# Design review: a nanobody against bacterial acyl carrier protein

Target, a bacterial acyl carrier protein: MKNYICEIFAHNVGLSPSEIFENDLTLSEIIAHSDNLHNSIDLMEVFAKTANIIEKEYGVNVRLPAFSLDTPISKVLEVFLLETQKV

Starting nanobody (VHH), 121 residues: QVQLQESGGGLVQPGGSLRLSCAASGRLFGNLIGSWFRQAPGKEREFVAVADLGNDLAFYADSVQGRFTVSRDDAKNTVYLQMNSLKPEDTAVYYCAIRVIYDDGTRYDYWGQGTQVTVSS

Predicted complex (target, then binder):
């Protein structure tokens, strides 16, 4: 589950998993490093797509708390994983 | 062409609350992402909040996290920004934006004209 979610997210932001997760980039840093993302709206679109894929493949309803853009990606994905484990 | 209009701004004391509304002049179809930005005098426009209007996912600027909440009224294509525990540094013109995403991946961004929020004792 964790590696799959990480691969989906990395693919959707147009960065490698190592670029994102070895450096534990914040949401704002992901926007800055991605050629595909130009603002927080683009980032929200990626997270919405990722959640939709997970909901379709695992039959879960992903509900995430609000995050600040300074939040490291590790914390965001930790919550993502916890939501998928509740079902 | 669809236009967005913000409302609900005004003068409020520190610690007070306001709810901003962002209403579309026509119907918007597709997947909607609602967002809010603000611009204080002499400063650049800054991000406040963004939400996928089809689920509960939202991101907030650090300065407003825990105080501001984005929501929607599905029946009216209206996006809200609930602002609690307001501070003088929240004083700005607030702008809403809605991105419409169609099934073919086409996107359109609509912007409002802004509403003034002033937090002063």

The site comprises a helical stretch of the target from Ser40 to Asn52, a loop from Val62 to Leu69, and the helical residues Leu27 and Val76. It offers hydrophobic side chains such as Ile41, Met44, Phe47 and Phe67, alongside the acids Asp42 and Glu45. Numbering is sequential along each chain and follows no antibody scheme.

All structures and binding effects here are computed and would need experimental testing. Each round mutates the nanobody and compares the variant with the parent sequence, the best design so far.

## Round 1: Asp52 to Tyr, Phe59 to Arg

Both positions are in CDR2. Asp52 touches target Met44 and Ala48, while Phe59 nestles among target Leu27, Leu43, Met44, Phe47, Phe67 and Leu69. The pair is predicted to be severely damaging. The variant cannot be placed reliably on the target. Burying a charge in that hydrophobic pocket is a likely cause, though the bulky tyrosine may contribute.

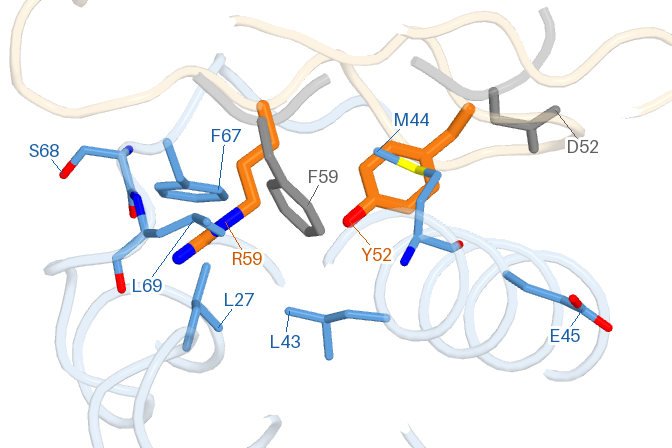
Phe59 to Arg and Asp52 to Tyr overlaid on the parent's pose near target Leu43, Met44 and Phe67, with old side chains gray, new ones orange and target residues blue. The close-ups each come from a single predicted structure, whose polar contacts are dashed; some don't hold up in repeat predictions, and the text doesn't count them.

## Round 2: Leu57 to Met

Leu57, in CDR2, rests against target Met44, Phe47 and Leu64. Methionine is predicted to stabilize the complex and enters the parent sequence. It keeps these contacts and adds target Ala48, probably because a longer, unbranched chain follows the hydrophobic surface more closely.

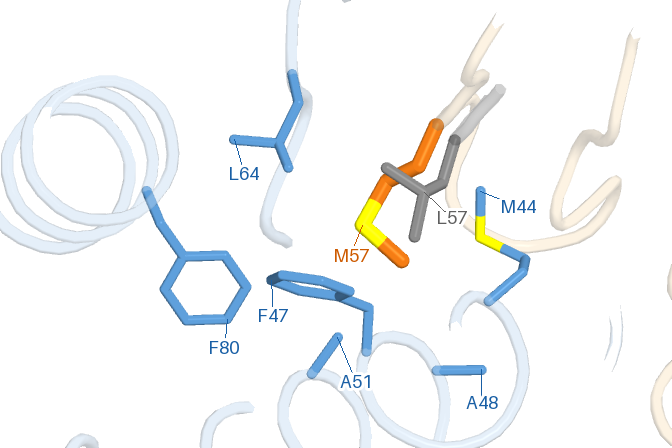
Leu57 to Met beside target Met44, Phe47, Ala48 and Leu64.

## Round 3: Ile33 to Ala, Phe59 to Ile

Ile33, in CDR1, lies against target Met44 and Glu45, and Phe59 fills the hydrophobic pocket. The variant is far inferior by the score, and its binding mode is unresolved. Both replacements are nonpolar but smaller, so lost packing at either site could be responsible.

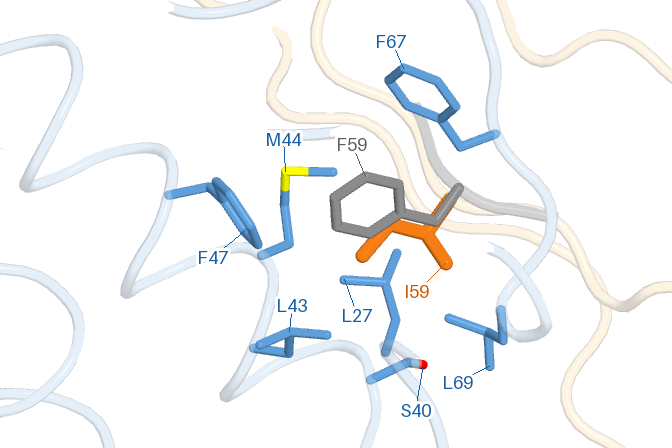
Phe59 to Ile overlaid on the parent's pose among target Leu27, Leu43, Phe47 and Phe67.

## Round 4: Asp52 to Asn, Met57 to Leu, Arg107 to Ser

Asp52 and Met57 both touch target Met44 and Ala48, and Arg107 in CDR3 forms a salt bridge with target Glu45. The combination is predicted to be tolerated, with no clear gain, and is not kept.

Positions 52 and 57 lose Ala48, Leu57 picks up target Phe67, and Ser107 only grazes Glu45. Nanobody Asn55 and Gly105 gain hydrogen bonds to the target, while framework Asp62 and Gln65 lose theirs. Gains and losses may simply cancel.

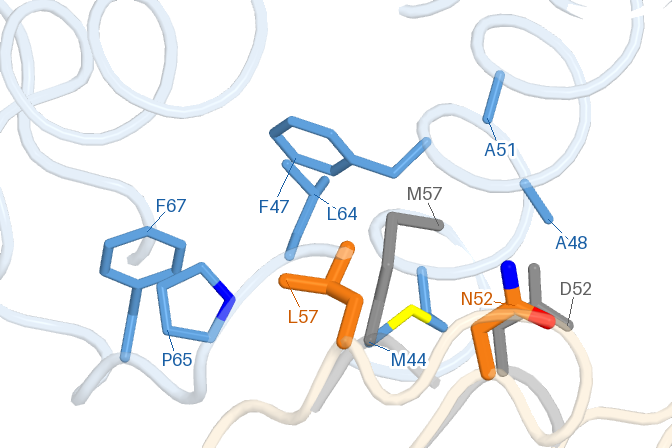
Met57 to Leu and Asp52 to Asn near target Met44, Phe47, Ala48 and Leu64.

## Round 5: Arg99 to Tyr

Arg99, in CDR3, leans on target Ile41 and forms salt bridges with target Asp42 and Glu45. Tyrosine is predicted to destabilize the complex. No dependable pose emerges, but a neutral ring cannot pair with two acids, which probably explains the loss.

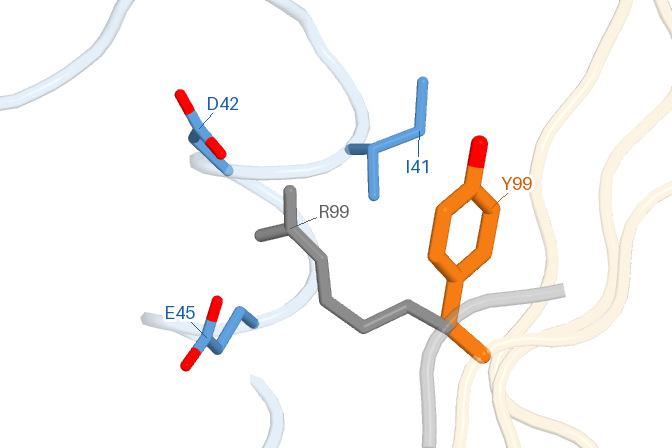
Arg99 to Tyr beside target Ile41, Asp42 and Glu45.

## Round 6: Met57 to Arg, Phe59 to Lys

Met57 and Phe59 together cover the hydrophobic surface around target Met44 and Phe47. These mutations are predicted to be highly damaging, leaving the docking uncertain. Two positive charges would probably pay heavily for shedding water against such nonpolar partners.

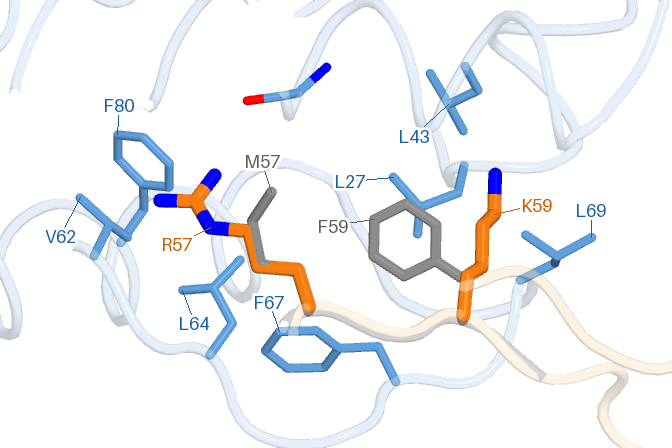
Phe59 to Lys and Met57 to Arg overlaid on the parent's pose near target Phe47, Leu64, Phe67 and Leu69.

## Round 7: Asn31 to Arg, Arg107 to Ser

Asn31, in CDR1, only brushes target Asn52, while Arg107 pairs with target Glu45. The variant is superior by the score and becomes the parent sequence.

Arg31 reaches target Ala48, and Ser107 gives up the salt bridge. Nanobody Asp56 now pairs with target Arg63, and Met57 gains a backbone hydrogen bond to target Leu64 and contact with Phe67. Framework Asp62 and Gln65 again lose their hydrogen bonds. A closer fit of CDR2 to the target loop may explain the gain, which cannot be assigned to either mutation alone.

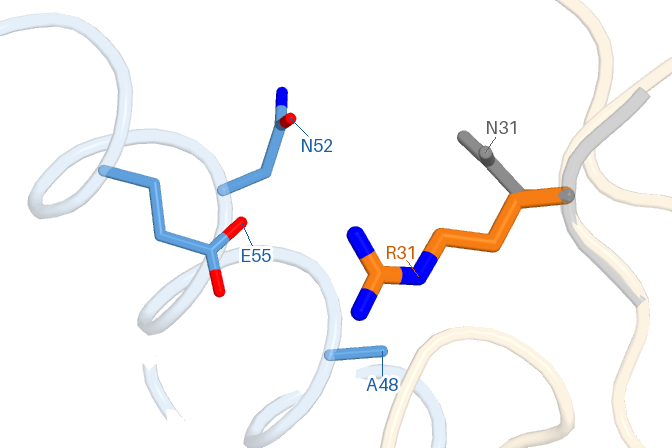
Asn31 to Arg near target Ala48, Asn52 and Glu55.

## Round 8: Ala51 to Trp

Ala51, in CDR2, makes only marginal contact with target Met44. Tryptophan is predicted to destabilize the complex greatly. It adds no real contact of its own, and although nanobody Asp62 gains a hydrogen bond to the backbone of target Asp70, Met57 loses its Leu64 hydrogen bond and Phe67 contact. The large ring may push CDR2 out of shape.

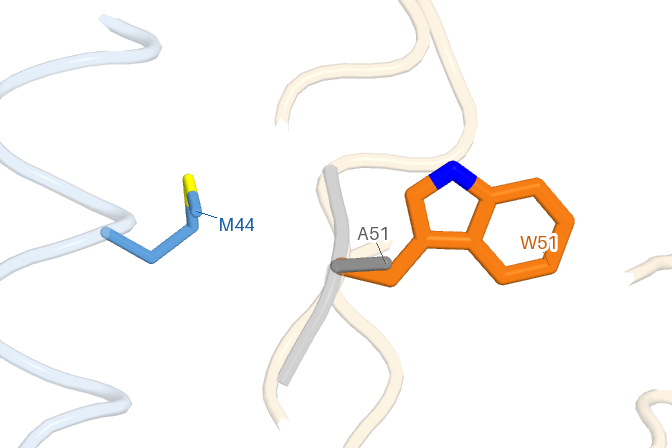
Ala51 to Trp near target Met44.

## Round 9: Arg31 to Tyr, Asp56 to Trp

Arg31 touches target Ala48, and Asp56 in CDR2 forms the salt bridge with target Arg63. This variant is inferior by the score. Tyr31 retains Ala48, but Trp56 loses the bridge and merely skims target Leu64. Met57 again loses its Leu64 hydrogen bond and Phe67 contact, and nanobody Ala58 loses target Ala66. This suggests a looser hold on the loop, though the two mutations are not separated.

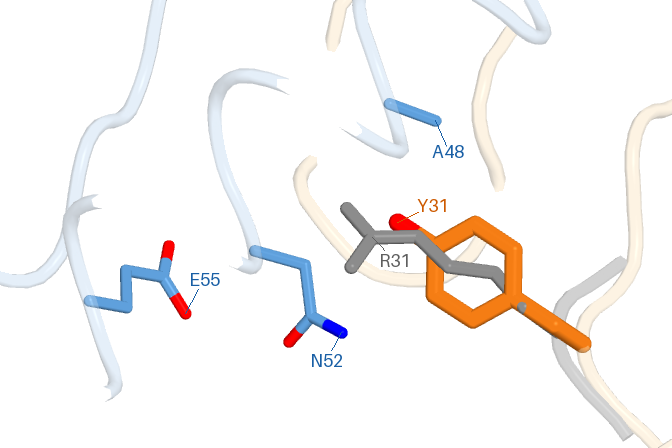
Arg31 to Tyr near target Ala48, Asn52 and Glu55.

## Round 10: Val50 to Thr, Asp52 to Glu, Met57 to Trp

All three CDR2 residues touch target Met44. Val50 also meets target Ser40 and Ile41, and Met57 extends to Phe47, Leu64 and Phe67. The set is predicted to be very damaging, and no trustworthy pose results. Added polarity at 50, a longer acid at 52 or bulk at 57 could each upset this packing.

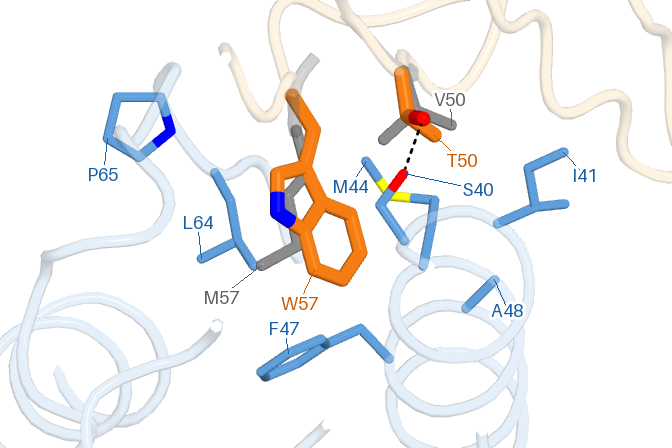
Met57 to Trp and Val50 to Thr near target Ser40, Ile41, Met44 and Phe47.

## Round 11: Ile33 to Phe

Ile33 sits against target Met44 and Glu45. Phenylalanine is far inferior by the score. The ring keeps both contacts and adds target Ile41, but Arg31 loses target Ala48 and Met57 loses target Phe67. It may be too large for the space, wedging neighboring contacts apart.

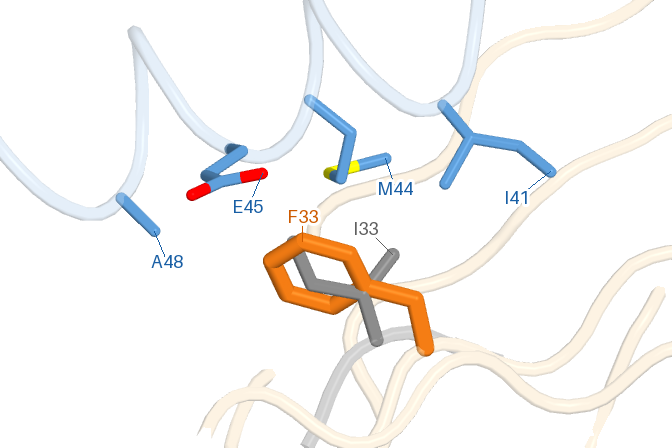
Ile33 to Phe among target Ile41, Met44, Glu45 and Ala48.

## Round 12: Gly34 to Ala, Asp52 to Asn

Gly34, in CDR1, has no persistent contact with the target, and Asp52 touches target Met44. The pair is predicted to be advantageous and is carried forward.

Ala34 stays clear of the target and Asn52 keeps Met44. Elsewhere, Arg31 loses target Ala48, framework Phe47 loses target Leu69, and framework Tyr60 loses a backbone hydrogen bond to target Phe67, so contacts do not explain the gain. Alanine may stiffen the backbone, or a neutral amide may suit the nonpolar surroundings better than an acid.

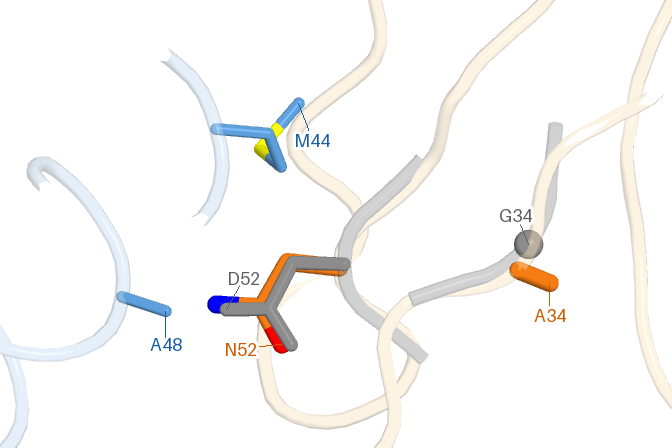
Asp52 to Asn and Gly34 to Ala near target Met44 and Ala48.

## Round 13: Ile33 to Leu

Ile33 still contacts target Met44 and Glu45. Leucine is predicted to be tolerated, about level with the parent sequence, which keeps isoleucine. Both contacts survive, although Val50 loses target Ser40. Together with the phenylalanine result, this suggests that size matters more here than branching.

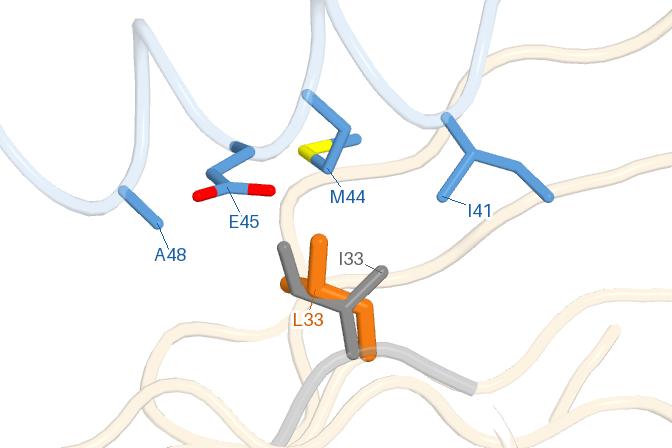
Ile33 to Leu among target Ile41, Met44, Glu45 and Ala48.

## Round 14: Asp56 to Ile, Phe59 to Asn

Asp56 pairs with target Arg63, and Phe59 occupies the hydrophobic pocket. The mutations are predicted to destabilize the complex severely, and the nanobody's placement is uncertain. Isoleucine cannot form the salt bridge and asparagine is small and polar for the pocket, so both may contribute.

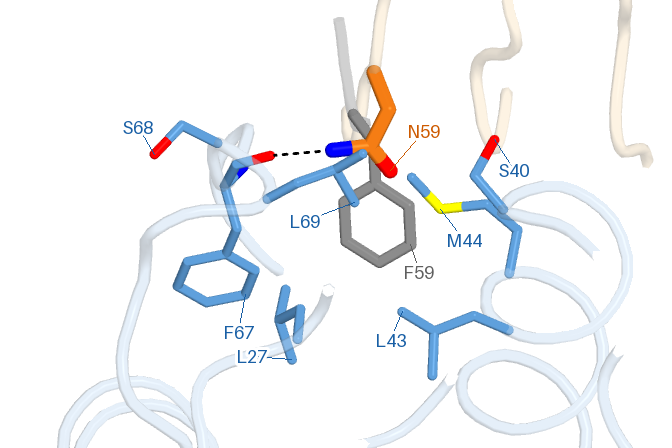
Phe59 to Asn among target Leu27, Leu43, Met44, Phe67 and Leu69.

## Round 15: Val50 to Tyr

Val50 fits against target Ser40, Ile41 and Met44. By the score, tyrosine is greatly inferior, and it yields no credible pose. There is probably too little room against the helix for a large ring with a polar tip.

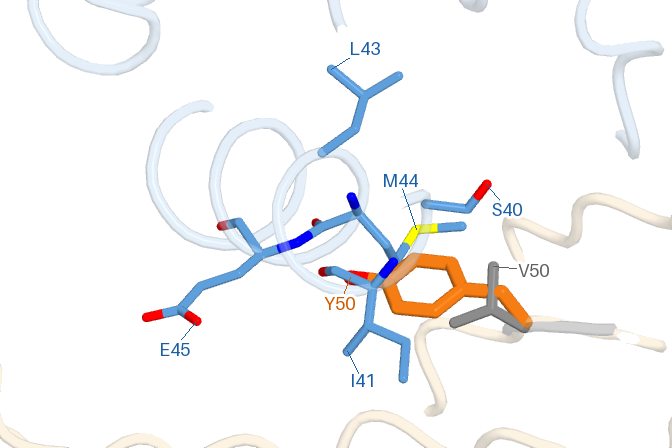
Val50 to Tyr overlaid on the parent's pose beside target Ser40, Ile41 and Met44.

## Round 16: Phe29 to Gly, Leu32 to Thr, Thr106 to Ser

Phe29 and Leu32 in CDR1 and Thr106 in CDR3 make no lasting contact with the target. The trio is predicted to stabilize the complex and joins the parent sequence. The new residues also stay off the target, and Arg31 loses a contact with target Asn52. The contacts offer no explanation, though altered loop conformations are a possibility.

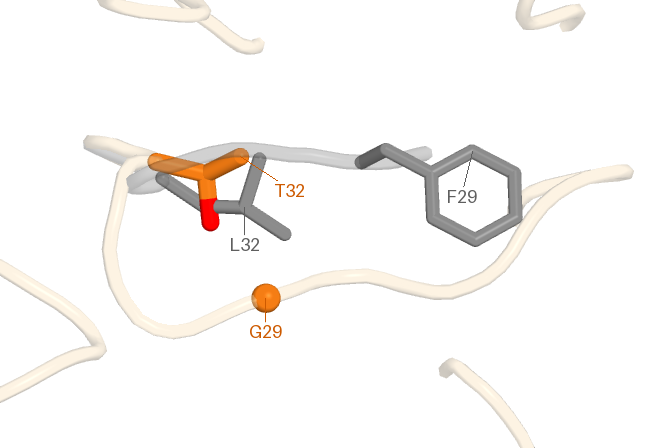
Phe29 to Gly and Leu32 to Thr, with the old nanobody overlaid on the new pose and no target residue close enough to draw.

## Round 17: Arg31 to Asn, Ser35 to Ala, Arg99 to Glu

Arg31 now only grazes target Asn52, Ser35 in CDR1 touches target Ile41, and Arg99 bridges target Asp42 and Glu45. The combination is predicted to be severely damaging.

Asn31 and Ala35 keep much the same contacts, but Glu99 loses both salt bridges and puts a negative charge near Glu45. Nanobody Gly105 loses its hydrogen bond to target Lys49, while Gln65 gains contact with target Ser68. Charge reversal is the likeliest cause, although it is not tested alone.

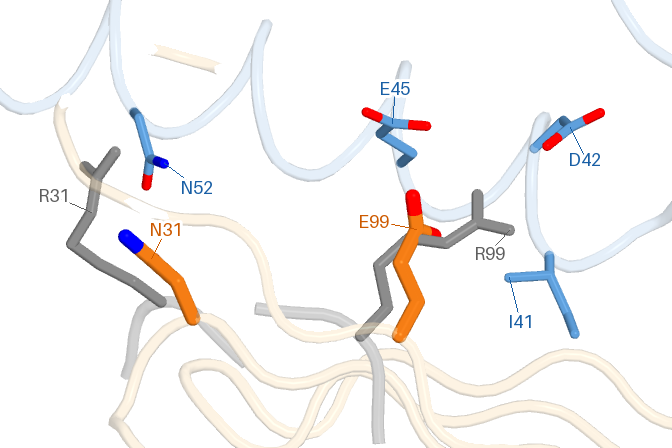
Arg99 to Glu and Arg31 to Asn near target Ile41, Asp42, Glu45 and Asn52.

## Round 18: Ile33 to Arg, Arg99 to Trp

Both original residues contact target Glu45, Ile33 through packing and Arg99 through charge. The variant is far inferior by the score and has no well-defined pose. An arginine at 33 apparently cannot stand in for the one at 99, and it may also crowd target Met44.

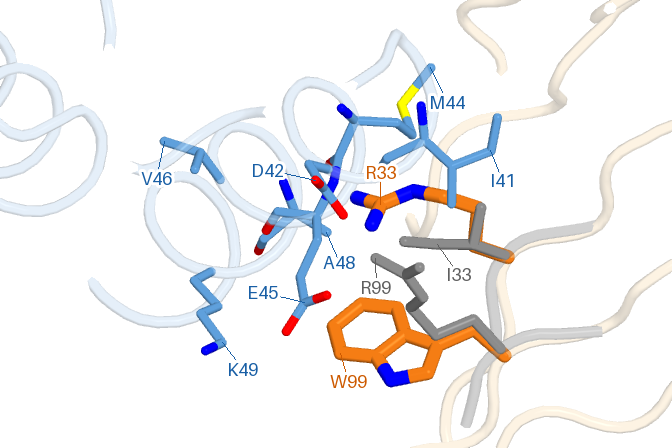
Ile33 to Arg and Arg99 to Trp overlaid on the parent's pose near target Asp42, Met44 and Glu45.

## Round 19: Arg99 to Tyr

The mutation from round 5 returns in the current parent sequence, where Arg99 still contacts target Ile41, Asp42 and Glu45. It is again predicted to be damaging. This time a pose is available: Tyr99 keeps Ile41 but forms neither salt bridge, and nanobody Asn52 loses target Met44. Packing alone seems unable to replace the charge pairing.

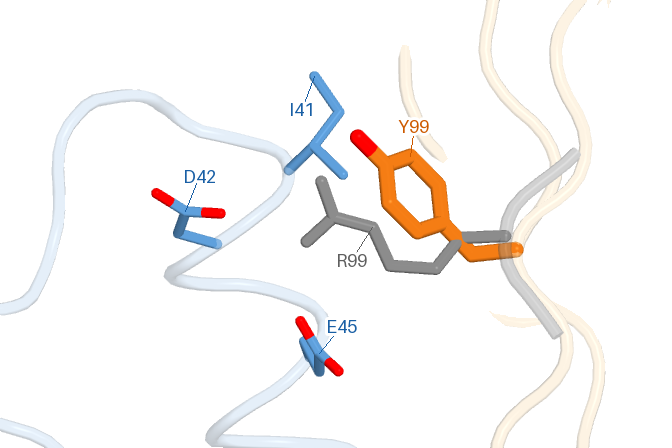
Arg99 to Tyr beside target Ile41, Asp42 and Glu45.

## The resulting design

The best design comes from round 16: QVQLQESGGGLVQPGGSLRLSCAASGRLGGRTIASWFRQAPGKEREFVAVANLGNDMAFYADSVQGRFTVSRDDAKNTVYLQMNSLKPEDTAVYYCAIRVIYDDGSSYDYWGQGTQVTVSS

It is far superior to the start by the score, and its interface is predicted with confidence. It carries Gly29, Arg31, Thr32, Ala34, Asn52, Met57, Ser106 and Ser107, of which only Met57 is shown to help in isolation.

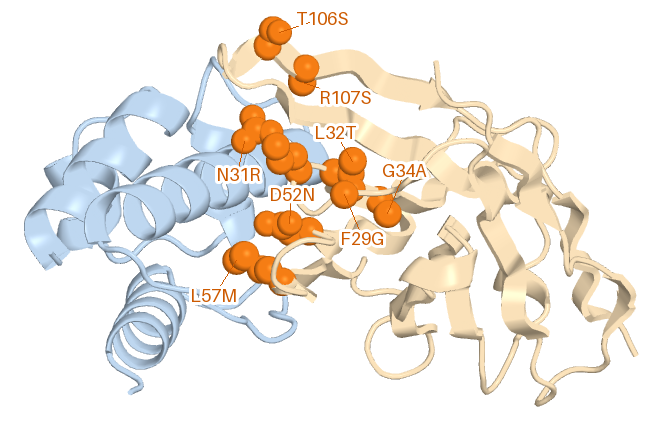
The final complex, with the target pale blue, the nanobody pale orange and the side chains that differ from the start as orange spheres.

## What this target wants

The predictions favor a closely fitted hydrophobic center around target Met44. Keep nanobody Phe59 in its pocket: every variant replacing it fares far worse, although each also carries another mutation. Flexible methionine is preferred at 57, compact valine at 50, and isoleucine or leucine at 33. Nanobody Ser35, Phe37 and Phe47 add packing against target Ile41.

Around this center, the predictions favor complementary charges, with Arg99 facing target Asp42 and Glu45 and, less certainly, Asp56 facing target Arg63. In the final model, nanobody Asn55 and Ala58 make backbone hydrogen bonds to target Leu64 and Phe67. Neutral residues are accommodated at 52 and 107, where Ser107 ends up hydrogen bonded to Glu45.

The predictions argue against large aromatics at 33, 50 and 51, charges at 57 and 59, and loss of the positive charge at 99. An added contact is not enough if the side chain making it disturbs its neighbors.